# Designing a minibinder against holo-[acyl-carrier-protein] synthase

The binder covered a sheet of strands and an adjoining loop on holo-[acyl-carrier-protein] synthase from a Syntrophomonadaceae bacterium. This surface mixed hydrophobic side chains with serines, and carried charged residues around its edges.

Target sequence: MIGIDLIEIERLKAAMLRTGRFKTRVFTPDEISYCESKANPYQSFAARFAAREAFRKLHPSFTAGIQYHEVEVAVGPEGRPFFKLHGEALVRVEKLNIGHIDLSLSHAGDYAMAAAVAVVEYKGG

Starting binder, 63 residues: VKRRLRVTVKLPDGRTLYFEQIGEAEEYAAPNLDGYSYAEFAARLLADHFKDYGDVEVTASID

Modelled complex:
């Protein structure tokens, strides 16, 4: 299963600048700290918002009832992004027997894109 | 209007993986992607997921 989403960076920037509550409602403190350390913070924020939307597209059971903070984007070794799931997001992933979800982020022109890939392995069948 | 993104991943060991996503035509037609189509940009990004398998070939199309 895949989920892919594209976010217009300037549109996200405008939403974030309109009210500070958008930033803190959507992103975790760790994500905010990481993105604000970057030379172009709004590319990094847009990519992480796209990641949340890409996550919701993986499965119909992810489309509602999951808070933005539950789908955190963290950075691992060599700068690779990965999902750090919390709360209901984590519960639903476990219920579906999804072993892991790979995440890639990039940007081009006016947009940031996220791609999420989940492979479900059936065991004992 | 809904459109289908189709993705094919050819692994170095000869396996082929298939993915699809139903999405909005307006997103799939997004302009100003540094000369990429949505499908080309998605394929480029998805290749990163599979690079640990070796040299992979990722193709994507919207129909």
């Amino acid at each position: 299963m895949i989920g892919i989403d594209l976010i217009e960076i300037e549109r996200l920037k405008a939403a974030m600048l309109r009210t500070g509550r958008f930033k803190t409602r959507v992103f975790t403190p760790d994500e905010i700290s990481y993105c604000e350390s970057k030379a172009n913070p709004y590319q990094s924020f847009a990519a992480r918002f796209a990641a949340r939307e890409a996550f919701r597209k993986l499965h119909p059971s992810f489309t509602a009832g999951i808070q933005y903070h539950e789908v955190e984007v963290a950075v691992g070794p060599e700068g690779r992004p990965f999902f750090k799931l919390h709360g209901e997001a984590l519960v639903r992933v476990e219920k579906l027997n999804i072993g892991h979800i790979d995440l890639s982020l990039s940007h081009a022109g006016d947009y940031a894109m996220a791609a999420a890939v989940a492979v479900v392995e059936y065991k004992g069948g | 209007v809904k459109r289908r993104l189709r993705v094919t991943v050819k692994l170095p060991d000869g396996r082929t993986l298939y993915f699809e996503q139903i999405g909005e035509a307006e997103e799939y037609a997004a302009p100003n992607l540094d000369g990429y189509s949505y499908a080309e940009f998605a394929a480029r990004l998805l290749a990163d997921h599979f690079k640990d398998y070796g040299d992979v070939e990722v193709t994507a199309s919207i129909d």

All structures and binding effects described here were computed, and none was measured in a laboratory. Each step made one or more swaps in the parent, the best design up to that point, and was compared with it.

## Step 1: Lysine in place of Ala47

Lysine in place of the binder's Ala47 left predicted binding about the same. Neither residue made steady contact with the target from this position in the second helix, so the new charge had no evident partner. The parent was kept.

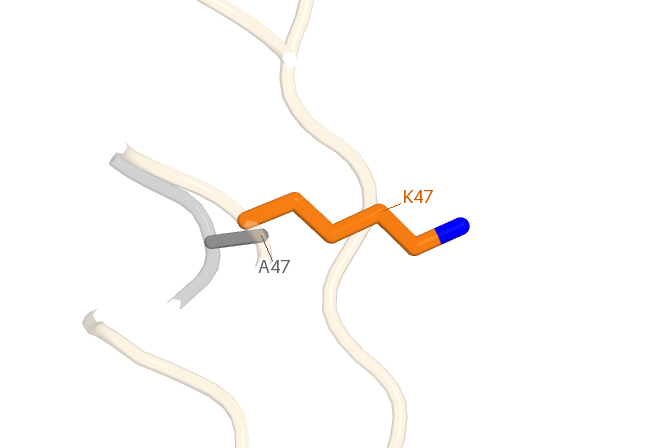
Lysine in place of Ala47, with no target residue close enough to draw; close-ups show old side chains in gray, new ones in orange and target residues in blue. These views use one predicted model apiece and draw its polar contacts as dashes; some don't hold up in repeat predictions, and the text doesn't count them.

## Step 2: Arginine in place of Asp52

Arginine in place of Asp52, further along that helix, made little predicted difference. The aspartate had only grazed the target's Arg80, whereas arginine lay against it and brought like charges together. Added contact may have offset the repulsion. The swap was dropped.

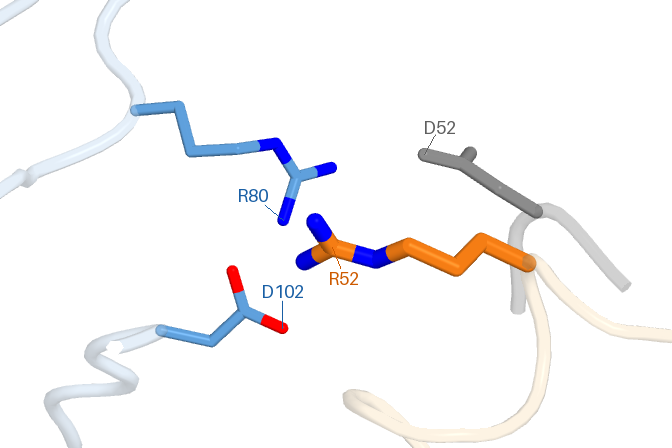
Arginine in place of Asp52, with the target's Arg80 and Asp102.

## Step 3: Lysine, aspartate, alanine and glycine in place of Glu20, Glu27, Leu33 and Asp34

Together, these four swaps were predicted to impair binding, and the variant could not be placed reliably on the target. In the parent, Glu27 of the first helix had formed a salt bridge with the target's Lys57 and hydrogen-bonded to the backbone of Leu6. The binder's loop residue Leu33 had rested on the target's Leu6 and Tyr111, while Asp34 met Ala108 and Gly109. Glu20, on the second strand, had merely brushed the target's Ile2.

Shorter side chains at 27 and 33 might have lost their reach, but no single swap could be blamed. The parent stayed.

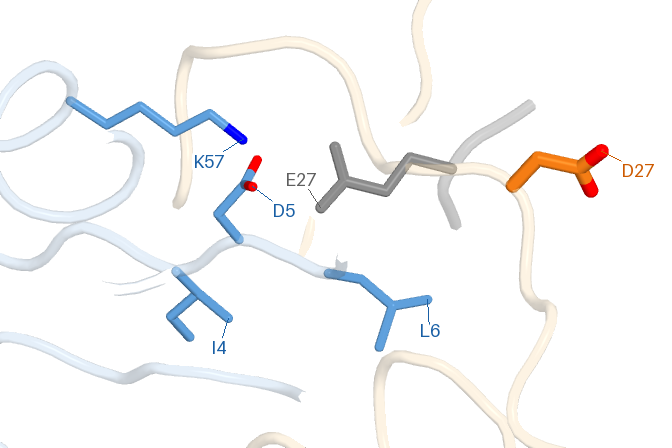
Aspartate in place of Glu27, laid onto the parent's pose, with the target's Ile4, Asp5, Leu6 and Lys57.

## Step 4: Leucine in place of His49

Leucine in place of His49, in the second helix, brought a predicted gain. Histidine had hydrogen-bonded to the target's Ser104 and the backbone of Ala115. Leucine gave up those bonds but kept contact with Asp102, Leu103, Ser104 and Val117, and packed against Ala115.

The binder's Asp48 now bonded to Ser104, while its Leu46 reached the target's Ile2 and its Phe50 reached Val117. A nonpolar side chain probably suited this partly hydrophobic patch better, with a neighbor satisfying the serine. This became the parent.

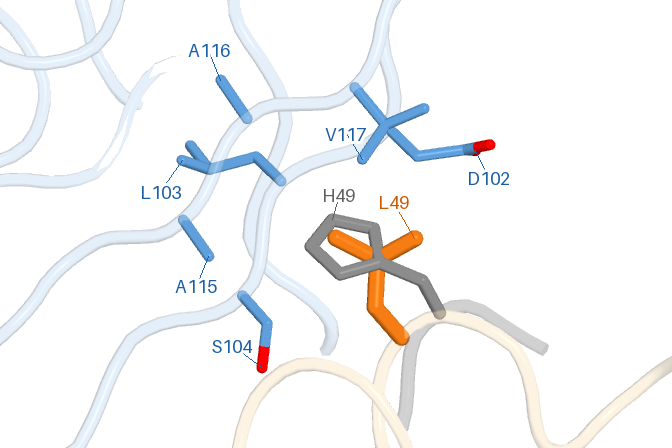
Leucine in place of His49, with the target's Asp102, Leu103, Ser104, Ala115, Ala116 and Val117.

## Step 5: Tryptophan in place of Leu45

A large predicted loss followed from tryptophan in place of Leu45, and no dependable pose emerged. From the second helix, leucine had lain across two target strands, covering Ser104 to Ser106 and Met113 to Ala115. The bulky indole ring was probably too large for the space between helix and sheet. Leucine stayed.

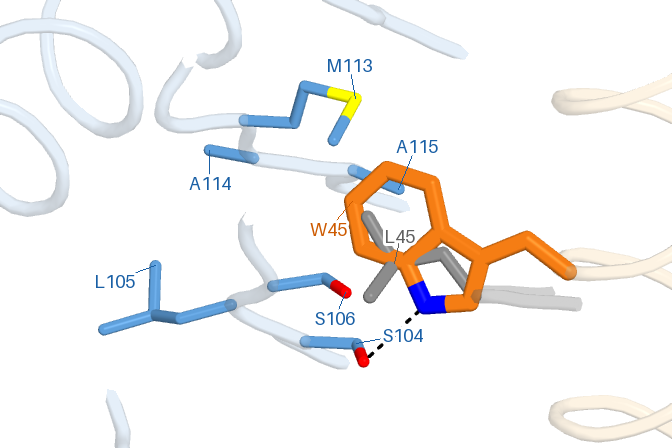
Tryptophan in place of Leu45, with the target's Ser104 to Ser106 and Met113 to Ala115.

## Step 6: Glutamate in place of Leu46

With glutamate in place of Leu46, the binder was predicted to bind far more weakly, and its position became uncertain. This helix residue had contacted the target's Ile2 and Ala115. Those side chains could not compensate a carboxylate for losing water, which likely explained the result. The swap was discarded.

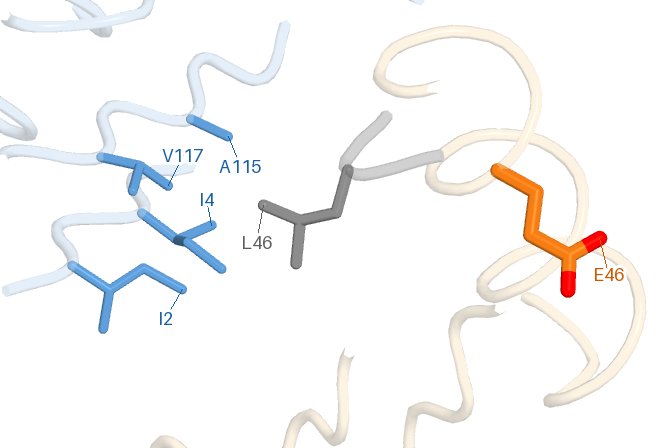
Glutamate in place of Leu46, laid onto the parent's pose, with the target's Ile2, Ile4, Ala115 and Val117.

## Step 7: Aspartate in place of Pro31

Predicted binding hardly moved with aspartate in place of Pro31. The loop proline had only skimmed the target's Tyr111, and aspartate made no lasting contact, so little appeared to be at stake. The parent was retained.

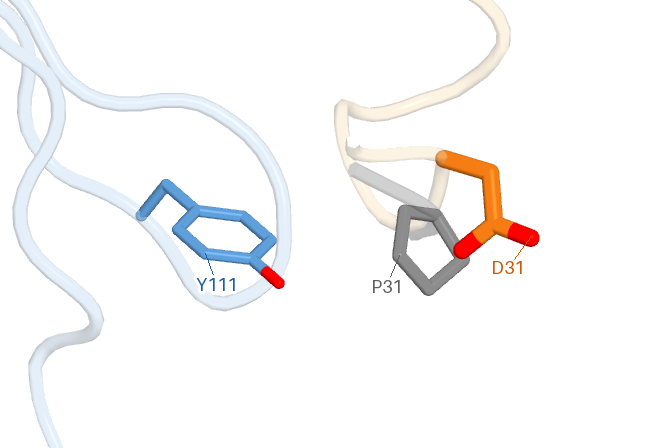
Aspartate in place of Pro31, with the target's Tyr111.

## Step 8: Glycine in place of Asp34

On its own, glycine in place of Asp34 was predicted to improve binding. Aspartate had touched the target's Ala108 and hydrogen-bonded to the backbone of Gly109, whereas glycine only brushed both. The binder's Tyr36 gained contact with Ala108, although its Leu46 lost contact with Ala115.

Glycine's flexibility may have let the loop settle more comfortably. The result also suggested that the loss in step 3 came from the other swaps or their combination. Gly34 was carried forward.

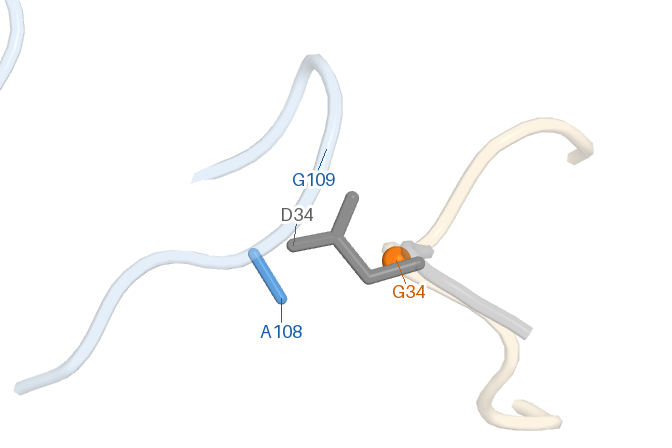
Glycine in place of Asp34, with the target's Ala108 and Gly109.

## Step 9: Glycine, valine, isoleucine and alanine in place of Gln21, Phe41, Leu45 and Lys51

This set produced a large predicted loss and no trustworthy pose. Gln21, on the second strand, had hydrogen-bonded to the backbone of the target's Ile4. In the second helix, Phe41 had covered the target's Ser106, His107, Ala108 and Met113, Leu45 had spanned the sheet, and Lys51 had sat near the like-charged Arg80.

Removing the glutamine side chain and the aromatic ring could both have been costly, but their effects were not separated. None of the swaps was kept.

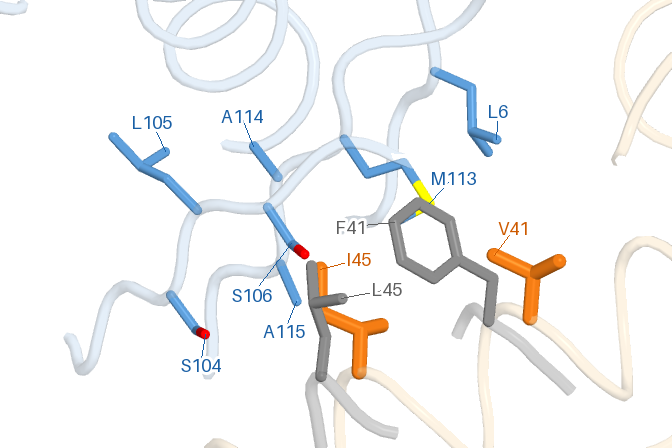
Isoleucine in place of Leu45 and valine in place of Phe41, with the target's Leu6, Ser104 to Ser106 and Met113 to Ala115.

## Step 10: Histidine in place of Tyr38

Histidine in place of Tyr38 was predicted to impair binding severely, leaving the pose unresolved. From the second helix, tyrosine had leaned on the target's Ile4, Leu6 and Met113. A smaller, more polar ring presumably covered this hydrophobic cluster poorly. Tyrosine remained.

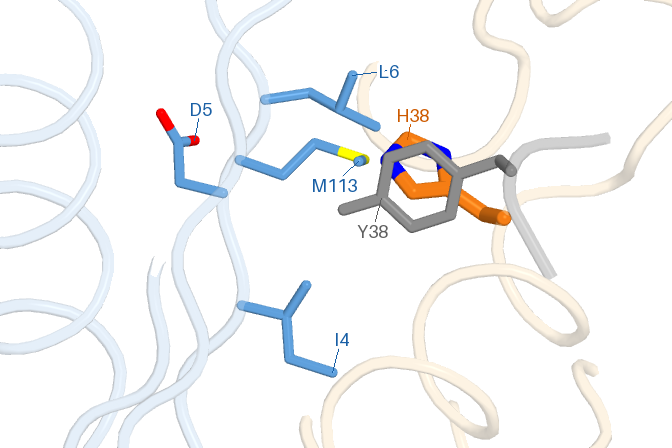
Histidine in place of Tyr38, with the target's Ile4, Asp5, Leu6 and Met113.

## Step 11: Arginine in place of Pro31

Arginine in place of Pro31 gave neither a clear predicted gain nor a loss. In this parent, the proline's backbone had hydrogen-bonded to the target's Tyr111. Arginine only grazed that residue, and the binder's Tyr36 lost contact with Ala108. With either charge tolerated, position 31 seemed to matter little. Proline was kept.

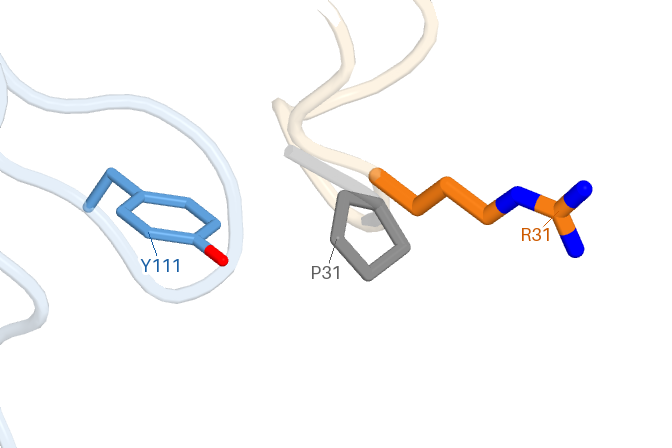
Arginine in place of Pro31, with the target's Tyr111.

## Step 12: Glutamate in place of Gln21, lysine in place of Leu49

The variant with both swaps was predicted to bind much more weakly and had no reliable placement. Glutamate lacked the amide donor with which Gln21 could bond to the backbone of the target's Ile4. Lysine put a charge where Leu49 had met the target's Ala115 and Val117, albeit near Asp102. Either change might have been responsible, and both were dropped.

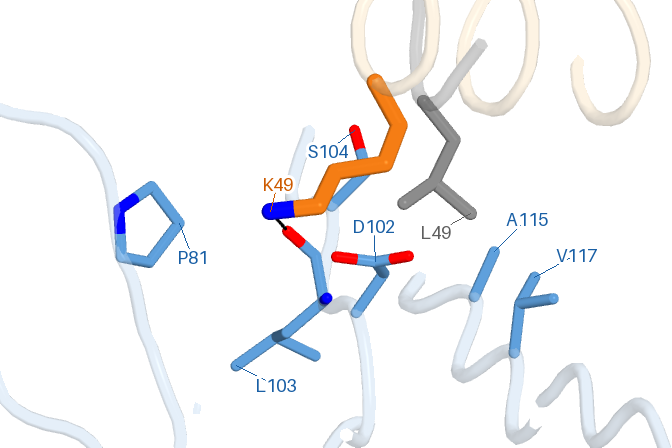
Lysine in place of Leu49, with the target's Pro81, Asp102, Leu103, Ser104, Ala115 and Val117.

## Step 13: Valine in place of Leu45, lysine in place of Ala47

This pair yielded a predicted gain. Valine covered less of the sheet than leucine had, touching the target's Ser104 and Met113 and making a backbone hydrogen bond to Ser104. Its neighbors gained contacts: the binder's Phe41 with the target's Leu6, Leu46 with Ala115, and Leu49 with Ala116.

Lys47 again made no steady contact. Its neutral result in step 1, on an earlier parent, pointed toward valine, whose smaller size may have let the helix sit closer. Valine was not tested alone, however. Both swaps were carried forward.

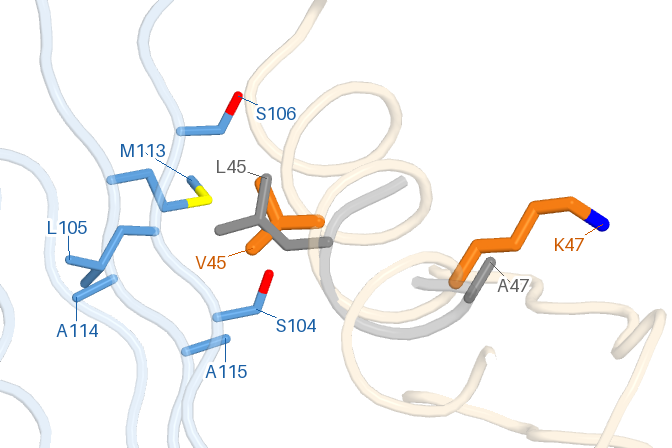
Valine in place of Leu45 and lysine in place of Ala47, with the target's Ser104 to Ser106 and Met113 to Ala115.

## Step 14: Methionine, isoleucine, glutamate and leucine in place of Val1, Val9, Thr16 and Gly23

With these swaps at its N-terminus and in its first two strands, the binder was predicted to bind more tightly. None of the old residues had steadily touched the target, and among the new ones only Ile9 brushed it, at Ile2.

Elsewhere, the binder's Asn32 gained a hydrogen bond to the target's Asp110, and Phe50 reached Ile2. The binder's Phe19 lost contact with Val117, as did Glu27 with Leu6. These mixed changes did not clearly explain the gain. All four swaps entered the parent.

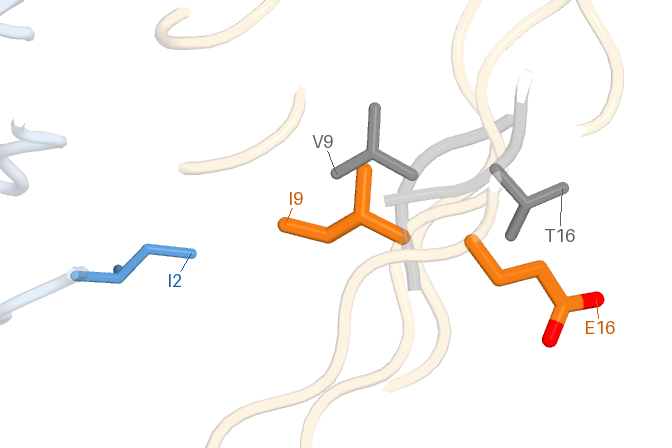
Isoleucine in place of Val9 and glutamate in place of Thr16, with the target's Ile2.

## Step 15: Serine in place of Arg44

Serine in place of Arg44 left predicted binding essentially unchanged. Although it sat in the second helix, neither side chain engaged the target steadily. The parent stood.

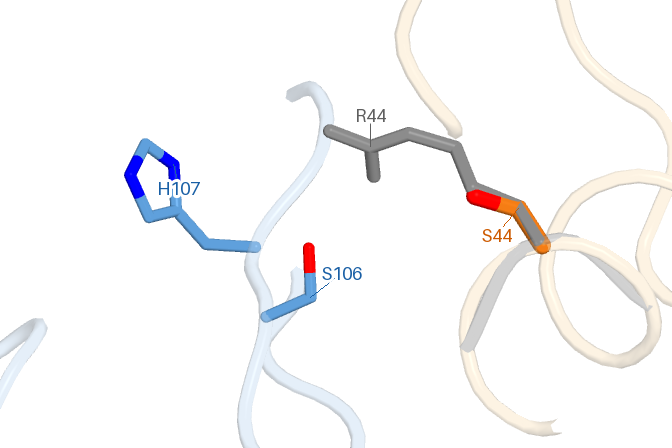
Serine in place of Arg44, with the target's Ser106 and His107.

## Step 16: Threonines in place of Ala30 and Asn32, asparagines in place of Val45 and Leu49

These swaps caused a large predicted loss, with no convincing pose. In the binder's loop, Ala30 had touched the target's Tyr111, and Asn32 had bonded to Asp110 through both backbone and side chain. Val45 and Leu49 had lain against the sheet, where polar amides would probably be costly to bury. The loop and helix effects could not be told apart, and the parent was kept.

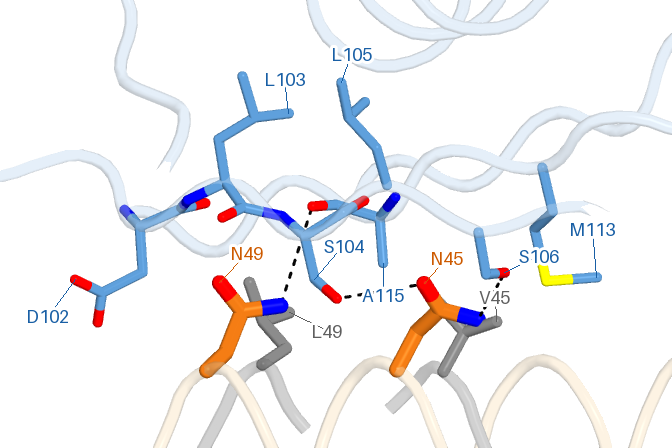
Asparagines in place of Leu49 and Val45, with the target's Asp102 to Ser106, Met113 and Ala115.

## The resulting design

The best design came from step 14 and carried Met1, Ile9, Glu16, Leu23, Gly34, Val45, Lys47 and Leu49. It was predicted to bind far more tightly than the start, with a confidently modelled interface.

Final sequence: MKRRLRVTIKLPDGRELYFEQILEAEEYAAPNLGGYSYAEFAARVLKDLFKDYGDVEVTASID

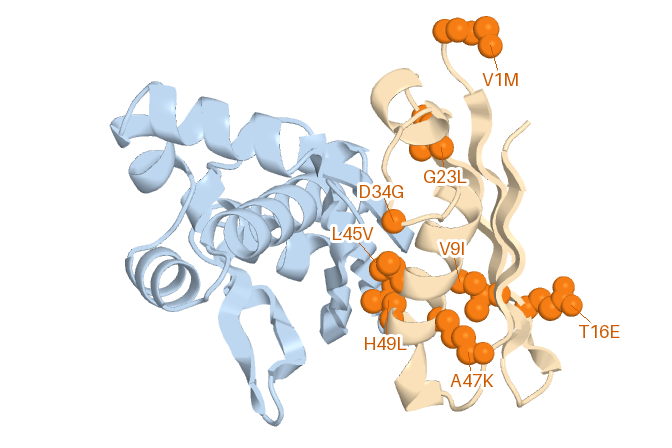
The final complex, with the target in pale blue, the binder in pale orange and side chains that differ from the start as orange spheres.

## What this target wants from a binder

The predictions favored a hydrophobic helix face against the target's sheet. The binder's Tyr38 and Phe41 supplied aromatic rings over the target's Leu6 and Met113. Position 45 suited a compact nonpolar residue such as valine, and positions 46 and 49 suited leucine, facing the target's Ile4 and Val117 respectively. Phe50 extended this cover to Ile2.

Around that core, the favored design paired the binder's Gln21 with the backbone of the target's Ile4, Glu27 with Lys57, Asn32 with Asp110, Asp48 with Ser104 and Asp52 with Arg80, though these pairings were not individually shown to be necessary. Its loop set Leu33 against the target's Leu6 and Tyr111, and did better with glycine at 34. Positions 31, 44, 47 and 52 tolerated the swaps tried.

The predictions argued against tryptophan's bulk at 45, a negative charge at 46 and histidine at 38. Less certainly, since these came in combinations, they disfavored shrinking Phe41, replacing Gln21, and putting polar or charged side chains at 45 and 49.